Scientist: The target is a DUF1580 domain-containing protein from Planctomycetaceae.

Its sequence: MINLKTETLLTLREATERVPGSPHVSTLHRWVKHGLKGIRLESCLVGGRRVTSVEAVGRFSHAITEKVDQRLSATTNDASASFDEVAAELVRAGL

The starting nanobody, numbered sequentially along the chain: QVQLVESGGGLVQAGGSLRLSCAASGRTFSVMLMGWFRQAPGKERESVAAITARGRRTHYADSVKGRFTISRDNSKNTVYLQMNSLKPEDTAVYYCAAGLFLGGTAPKYFDYWGQGTQVTVSS

This is the structural model for those sequences.
């Protein structure tokens, strides 16, 4: 949940600049509405405008990375999968 | 907002060891990937090591594998670089960096940077 007192608020358009590849803002709206890999981008309404936060983007990225990492660990039977292997799987997952 | 402050740099003789620390502020440390980079005069900034948010995955430049170890303590909002068997070519300014997304190890994937700490290895 976004803490309006402590978190750094971003419009969804501003948040696109923090995502690699700078996706169109409609992608972030989809992450809010439907999620990615069962993880929704946290958001709230402030003055009728949908906002997220730097911290919420971080929680979203982390949660998806953990799902991908757990999947790779289970399928490779090798705990030393490289950074590049995890990054490639995140791209395939939609990040 | 994340602020990163490196410490532990200094002058050491070849074959010696140093441990760098990077103290992070803010609430997002535990969800961020962390990295150490270095830049020697006249050279481009290069990745040294990186670690995922929970510490399950690490990356090391080939030039430091077996000698350097990255670790993190999320309870202290701190990332470490243990540098052993130091060589004169390890002389550089070392930077701590943090990223929100795991895209790779290149500098462009890191959103926040410290001011750097000098490491000088004399022969």
């Amino acid at each position: 949940m976004i803490n309006l007192k402590t978190e750094t608020l971003l419009t969804l358009r501003e948040a696109t600049e923090r995502v690699p590849g700078s996706p169109h803002v409609s992608t972030l709206h989809r992450w809010v509405k439907h999620g990615l890999k069962g993880i929704r981008l946290e958001s709230c309404l402030v003055g009728g405008r949908r906002v997220t936060s730097v911290e919420a983007v971080g929680r979203f990225s982390h949660a998806i990375t953990e799902k991908v990492d757990q999947r790779l660990s289970a399928t490779t039977n090798d705990a030393s999968a490289s950074f590049d292997e995890v990054a490639a799987e995140l791209v395939r997952a939609g990040l | 907002q994340v602020q990163l402050v490196e410490s532990g740099g200094g002058l050491v003789q070849a074959g010696g060891s140093l441990r760098l620390s990077c103290a992070a502020s803010g609430r997002t440390f535990s969800v961020m990937l962390m990295g150490w980079f270095r830049q020697a005069p006249g050279k481009e900034r290069e990745s040294v090591a990186a670690i995922t948010a929970r510490g399950r995955r690490t990356h090391y430049a080939d030039s430091v594998k077996g000698r350097f170890t990255i670790s993190r303590d999320n309870s202290k909002n701190t990332v470490y670089l243990q540098m052993n068997s130091l060589k004169p070519e390890d002389t550089a300014v070392y930077y701590c960096a943090a990223g929100l997304f795991l895209g790779g190890t290149a500098p462009k994937y890191f959103d926040y940077w410290g001011q750097g700490t000098q490491v000088t290895v004399s022969s």

All structures and binding effects here come from computation rather than measurement.

What happens in the first trial, with A50L+R54N+R57L in the binder's CDR2?

Colleague: Predicted binding is improved, and this becomes the current lead. L50 touches target F83, as alanine did. N54 replaces a salt bridge to target E66 with a hydrogen bond. L57 gives up arginine's polar contacts but still packs against target D69, F83 and V86, the latter two being natural partners for leucine. Binder R56 also shifts its salt bridge from target E66 to D69. No single substitution can take the credit.

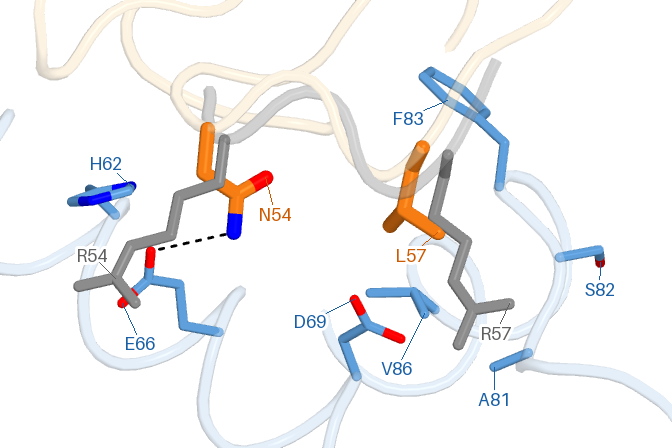
R57L and R54N near target E66, D69, F83 and V86, with old side chains gray, new ones orange and target residues blue. Each close-up shows one of several predicted models, with close polar atoms joined by dashes; the text follows the consensus of the predictions, so the two can differ.

Scientist: What about L50V+R56K+L57F in the same region?

Colleague: That is a large predicted loss. V50 still meets target F83, and F57 adds target A81 to leucine's contacts. But K56 only grazes target D69, losing arginine's salt bridge there and its hydrogen bond to target S73. Lysine keeps the charge but lacks the broad guanidinium group, which may matter here.

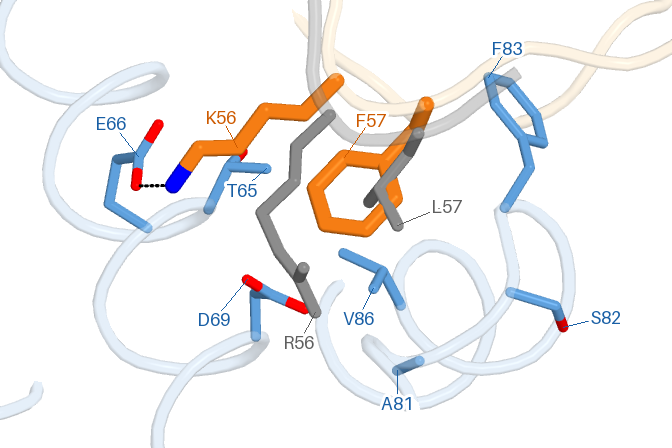
L57F and R56K beside target D69, A81, F83 and V86.

Scientist: And M32E+G103V, in CDR1 and CDR3?

Colleague: The pair is expected to help, and it is carried into the current lead. Binder M32 had no stable contact, whereas E32 hydrogen-bonds to target H62 and packs against H62 and T65. Binder G103 only brushed target P20 and V91, while valine settles against both and L95. A polar group finds a polar partner and a hydrophobic one covers a nonpolar patch, so either could contribute.

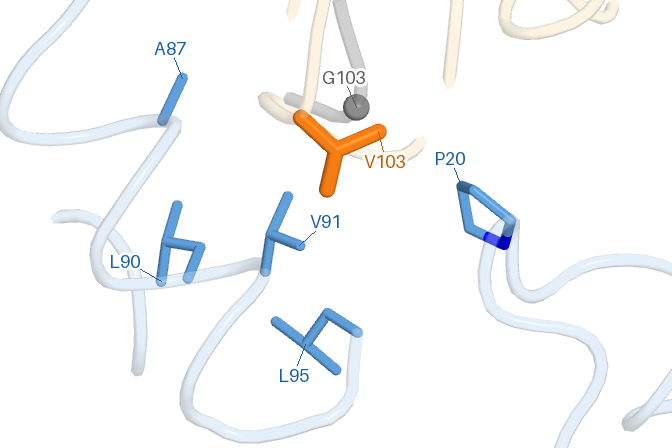
G103V among target P20, V91 and L95.

Scientist: How does S30A+L102I do, in those same loops?

Colleague: Predicted binding is sharply reduced, with no reliable placement of the binder. In the current lead, S30 rests on target E55, and L102 lies against target F83, V86, A87 and L90. Isoleucine branches closer to the backbone and may fit that surface poorly, though the missing serine hydroxyl could also matter.

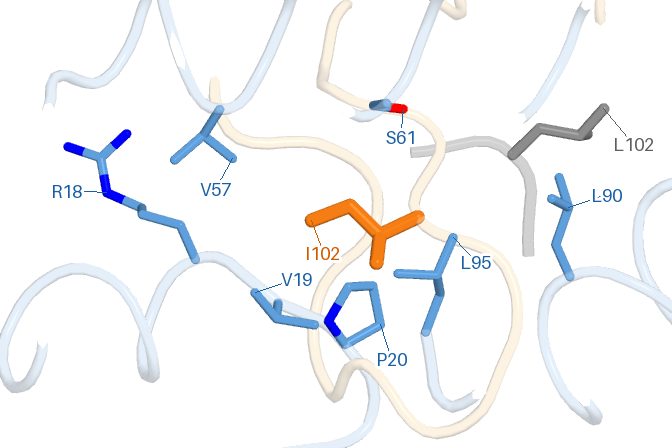
L102I, overlaid on the earlier pose, with target V19, P20, L90 and L95.

Scientist: What does V103A+G104Q do in CDR3?

Colleague: It is expected to hurt considerably. Binder A103 touches target A87 but loses valine's contacts with P20, V91 and L95. Q104 reaches target P20, where glycine only skimmed A87. Uncovering the hydrophobic patch is a plausible cost, and so is losing glycine's flexibility.

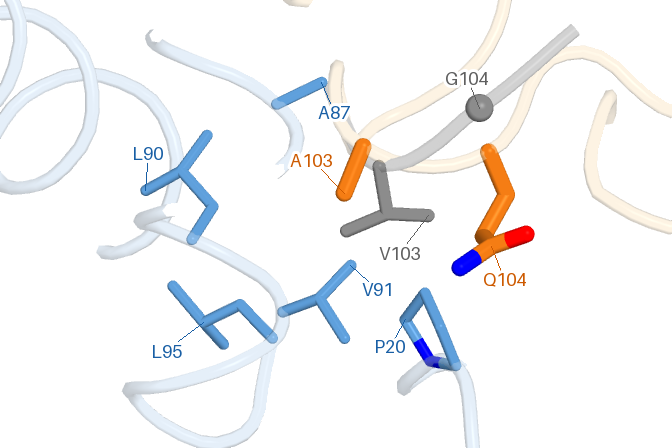
V103A and G104Q near target P20, A87, V91 and L95.

Scientist: And L100N+F101Y, just before them in the loop?

Colleague: The prediction is a large loss, and the binding pose becomes uncertain. Binder L100 normally packs on target V54, with its backbone hydrogen-bonded to S61. F101 nestles among target V19, P20, V57, S61 and L95. Both substitutions add polarity against a mostly nonpolar surface, which probably offers little in return for stripping away water.

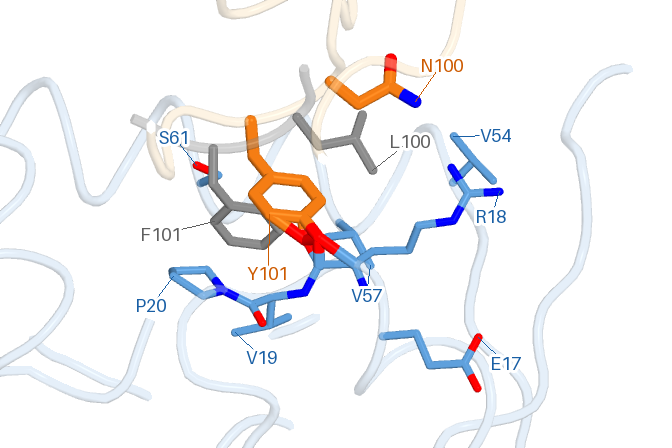
F101Y and L100N with target V19, P20, V54, V57 and S61.

Scientist: What comes of R56N+L100D?

Colleague: Predicted binding drops steeply, again without a dependable pose. In the current lead, binder R56 forms a salt bridge with target D69 and a hydrogen bond to the A81 backbone. Asparagine is shorter and neutral, so it cannot supply that bridge. Aspartate would also put a charge where leucine meets target V54. Either could be responsible.

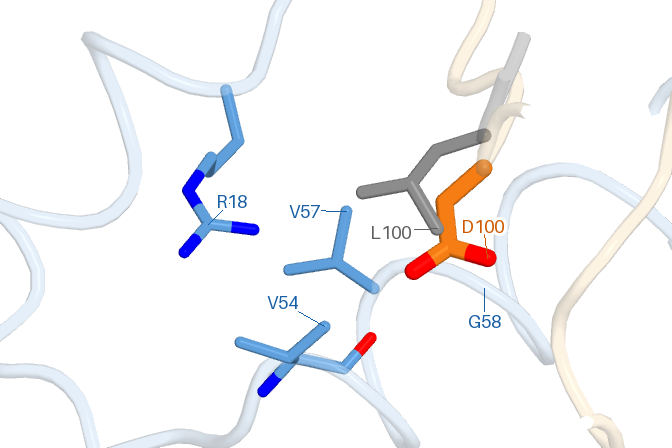
L100D, overlaid on the earlier pose, near target R18, V54 and V57.

Scientist: How about L57Y+L100F?

Colleague: These are expected to hurt badly, and no convincing complex emerges. Binder L57 currently lies against target S82, F83 and V86, and L100 against V54. Rigid rings may not fit where the leucines do. Phenylalanine is still hydrophobic, so if position 100 is the problem, shape matters there too.

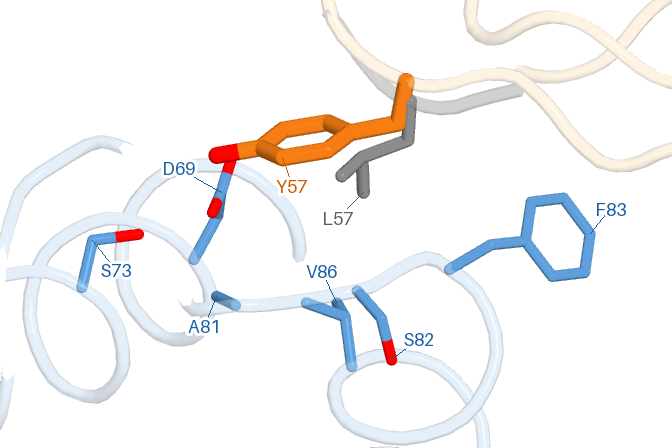
L57Y, overlaid on the earlier pose, beside target S82, F83 and V86.

Scientist: What is the result of L50A+L102M?

Colleague: A predicted gain, making this the current lead. Binder M102 keeps leucine's contacts with target F83, V86, A87 and L90, and adds T65. Its longer, unbranched side chain may follow that surface better. Position 50 returns to its starting alanine and loses steady contact with target F83, so that contact appears dispensable. The two effects are not separated.

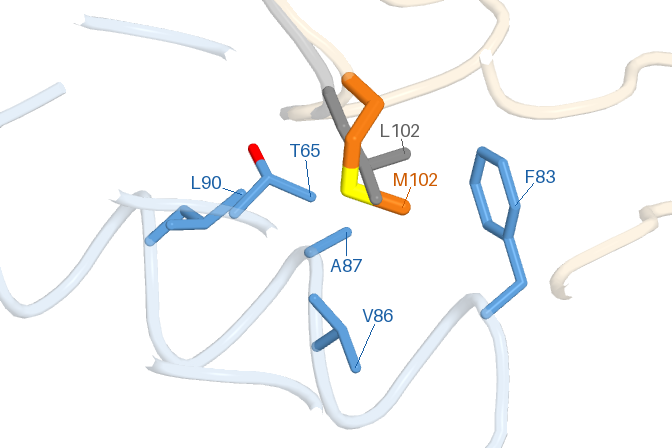
L102M against target T65, F83, V86, A87 and L90.

Scientist: And T28R+Y112E, in CDR1 and CDR3?

Colleague: Predicted binding is much reduced. Binder R28 keeps threonine's contact with target E55 and adds V54, but brings a positive charge close to target R18. E112 loses tyrosine's hydrogen bond to R18 and finds no lasting partner, despite its complementary charge. Binder E32 also loses hold of target H62 and T65. Repulsion and lost contacts may both contribute.

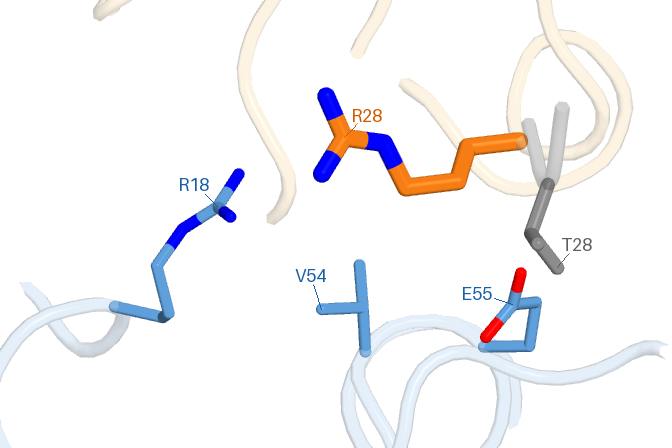
T28R near target R18, V54 and E55, with the old binder overlaid on the new pose.

Scientist: What follows from R56S+M102L?

Colleague: A large predicted loss, with the binder's position unresolved. Serine cannot reproduce binder R56's salt bridge to target D69, and leucine may give up methionine's contact with target T65. Since earlier leads bind with L102 in the predictions, the missing arginine is the stronger suspect.

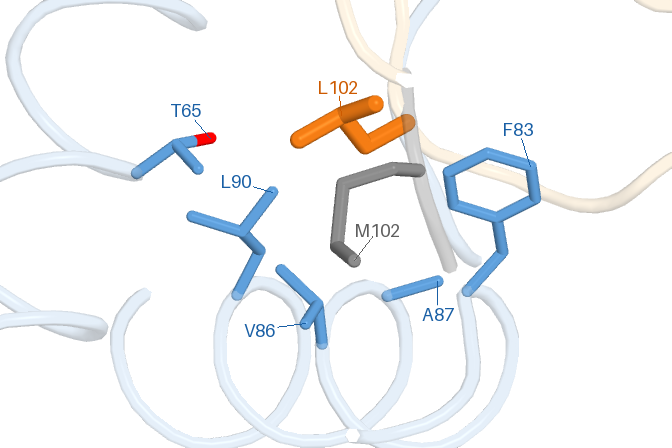
M102L with target T65, F83, V86, A87 and L90.

Scientist: What about R27Y+N54S+F101L, one in each CDR?

Colleague: Together they are expected to hurt severely, leaving no trustworthy pose. In the current lead, binder R27 touches target T6, N54 hydrogen-bonds to target E66, and F101 occupies the pocket around target V19, P20 and V57. Serine may be too short and leucine may underfill the pocket, but the blame cannot be divided among the three.

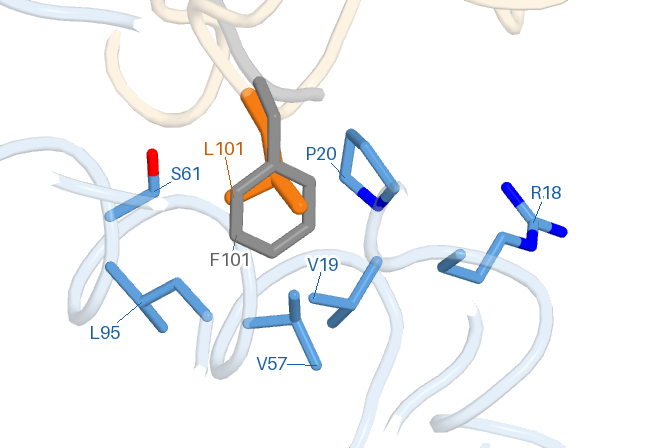
F101L among target V19, P20, V57, S61 and L95.

Scientist: How does E32H+N54Y fare?

Colleague: Predicted binding falls substantially. Binder H32 still touches target H62, but loses glutamate's hydrogen bond and its contact with T65. Y54 packs against target H62 and E66 without asparagine's hydrogen bond to E66. On this polar stretch of helix, ring packing seems a poor replacement for hydrogen bonds.

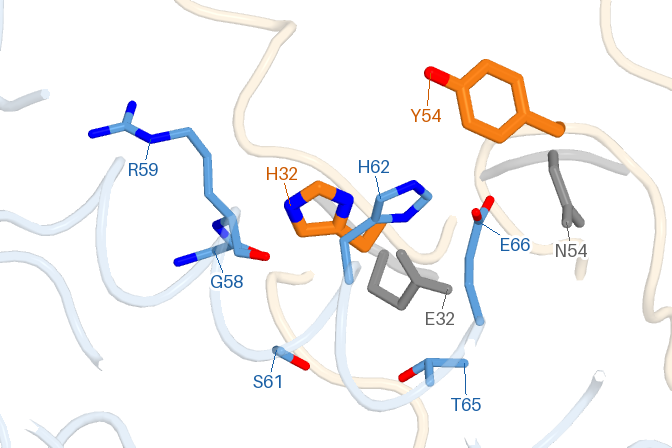
E32H and N54Y facing target H62, T65 and E66.

Scientist: And L57Q+F101Y?

Colleague: That gives a large predicted loss. Binder Q57 still touches target F83 and V86, and gains hydrogen bonds to D69 and the A81 backbone. Y101 keeps phenylalanine's contacts and adds target R18. The added contacts do not explain the result, though burying polar groups beside hydrophobic residues may cost more than it returns.

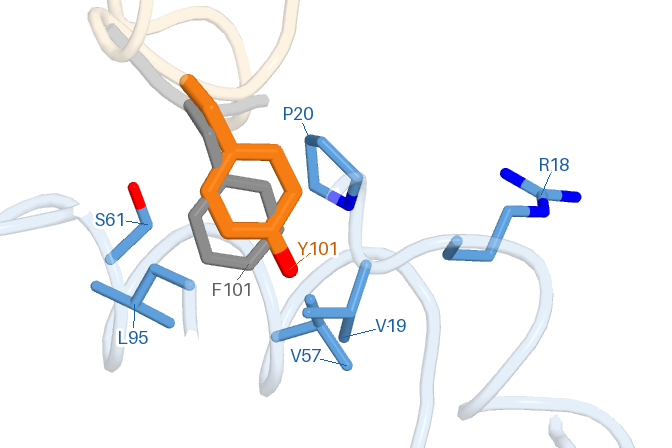
F101Y with target R18, V19, P20, V57 and L95.

Scientist: What does T52L+F101E do?

Colleague: It is expected to hurt greatly, and the complex has no well-defined arrangement. Binder T52, in CDR2, only skims target F83, and leucine might crowd that spot. The likelier cause is glutamate at 101, which would put a charge where the phenyl ring meets target V19, P20, V57 and L95.

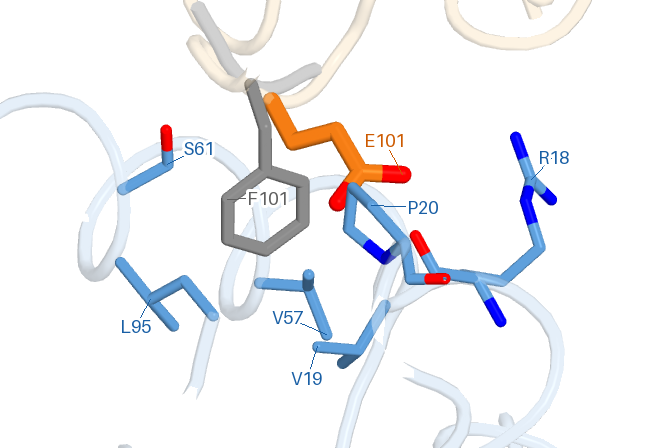
F101E, overlaid on the earlier pose, among target V19, P20, V57 and L95.

Scientist: How about S30H+E32H+T58M?

Colleague: Predicted binding is greatly reduced. Binder H30 rests on target E55 as serine did, and M58, like threonine, hardly reaches target F83. H32 keeps the hydrogen bond to target H62 this time, but again loses T65. Such small contact changes leave the drop largely unexplained, although both trials with histidine at 32 hint that glutamate's charge or reach matters.

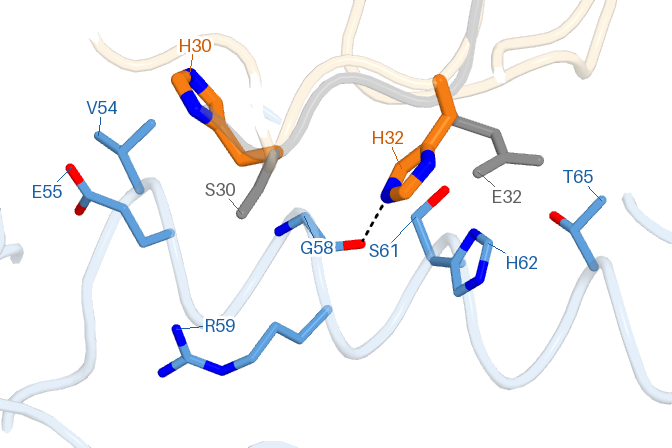
E32H and S30H near target E55, H62 and T65.

Scientist: Which design is best overall?

Colleague: The one from the L50A+L102M trial. Relative to the start, it carries M32E+R54N+R57L+L102M+G103V, with a large predicted gain in binding and a confidently modelled interface.

Its sequence: QVQLVESGGGLVQAGGSLRLSCAASGRTFSVELMGWFRQAPGKERESVAAITANGRLTHYADSVKGRFTISRDNSKNTVYLQMNSLKPEDTAVYYCAAGLFMVGTAPKYFDYWGQGTQVTVSS

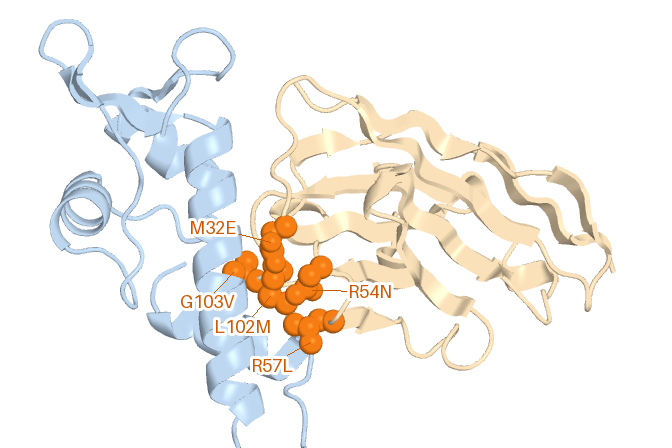
The whole final complex, with the target pale blue, the binder pale orange and side chains that differ from the start as orange spheres.

Scientist: So what does this target want from a binder?

Colleague: The predictions favor a hydrophobic CDR3 core, though every trial combines substitutions, so individual preferences are inferences. Binder L100 covers target V54, and F101 fills the pocket lined by V19, P20, V57 and L95. Flexible M102 spans target T65, F83, V86, A87 and L90, while V103 covers P20, V91 and L95. From CDR2, aliphatic L57 adds packing on target F83 and V86.

Around that core, they favor polar side chains of the right reach: binder E32 for target H62, N54 for target E66, R56 for target D69 and Y112 for target R18. Binder position 50 can stay small.

They argue against polar or charged side chains at binder positions 100 and 101, aromatic rings at 57, shrinking V103, replacing R56 even with lysine, histidine at 32, and positive charge near target R18.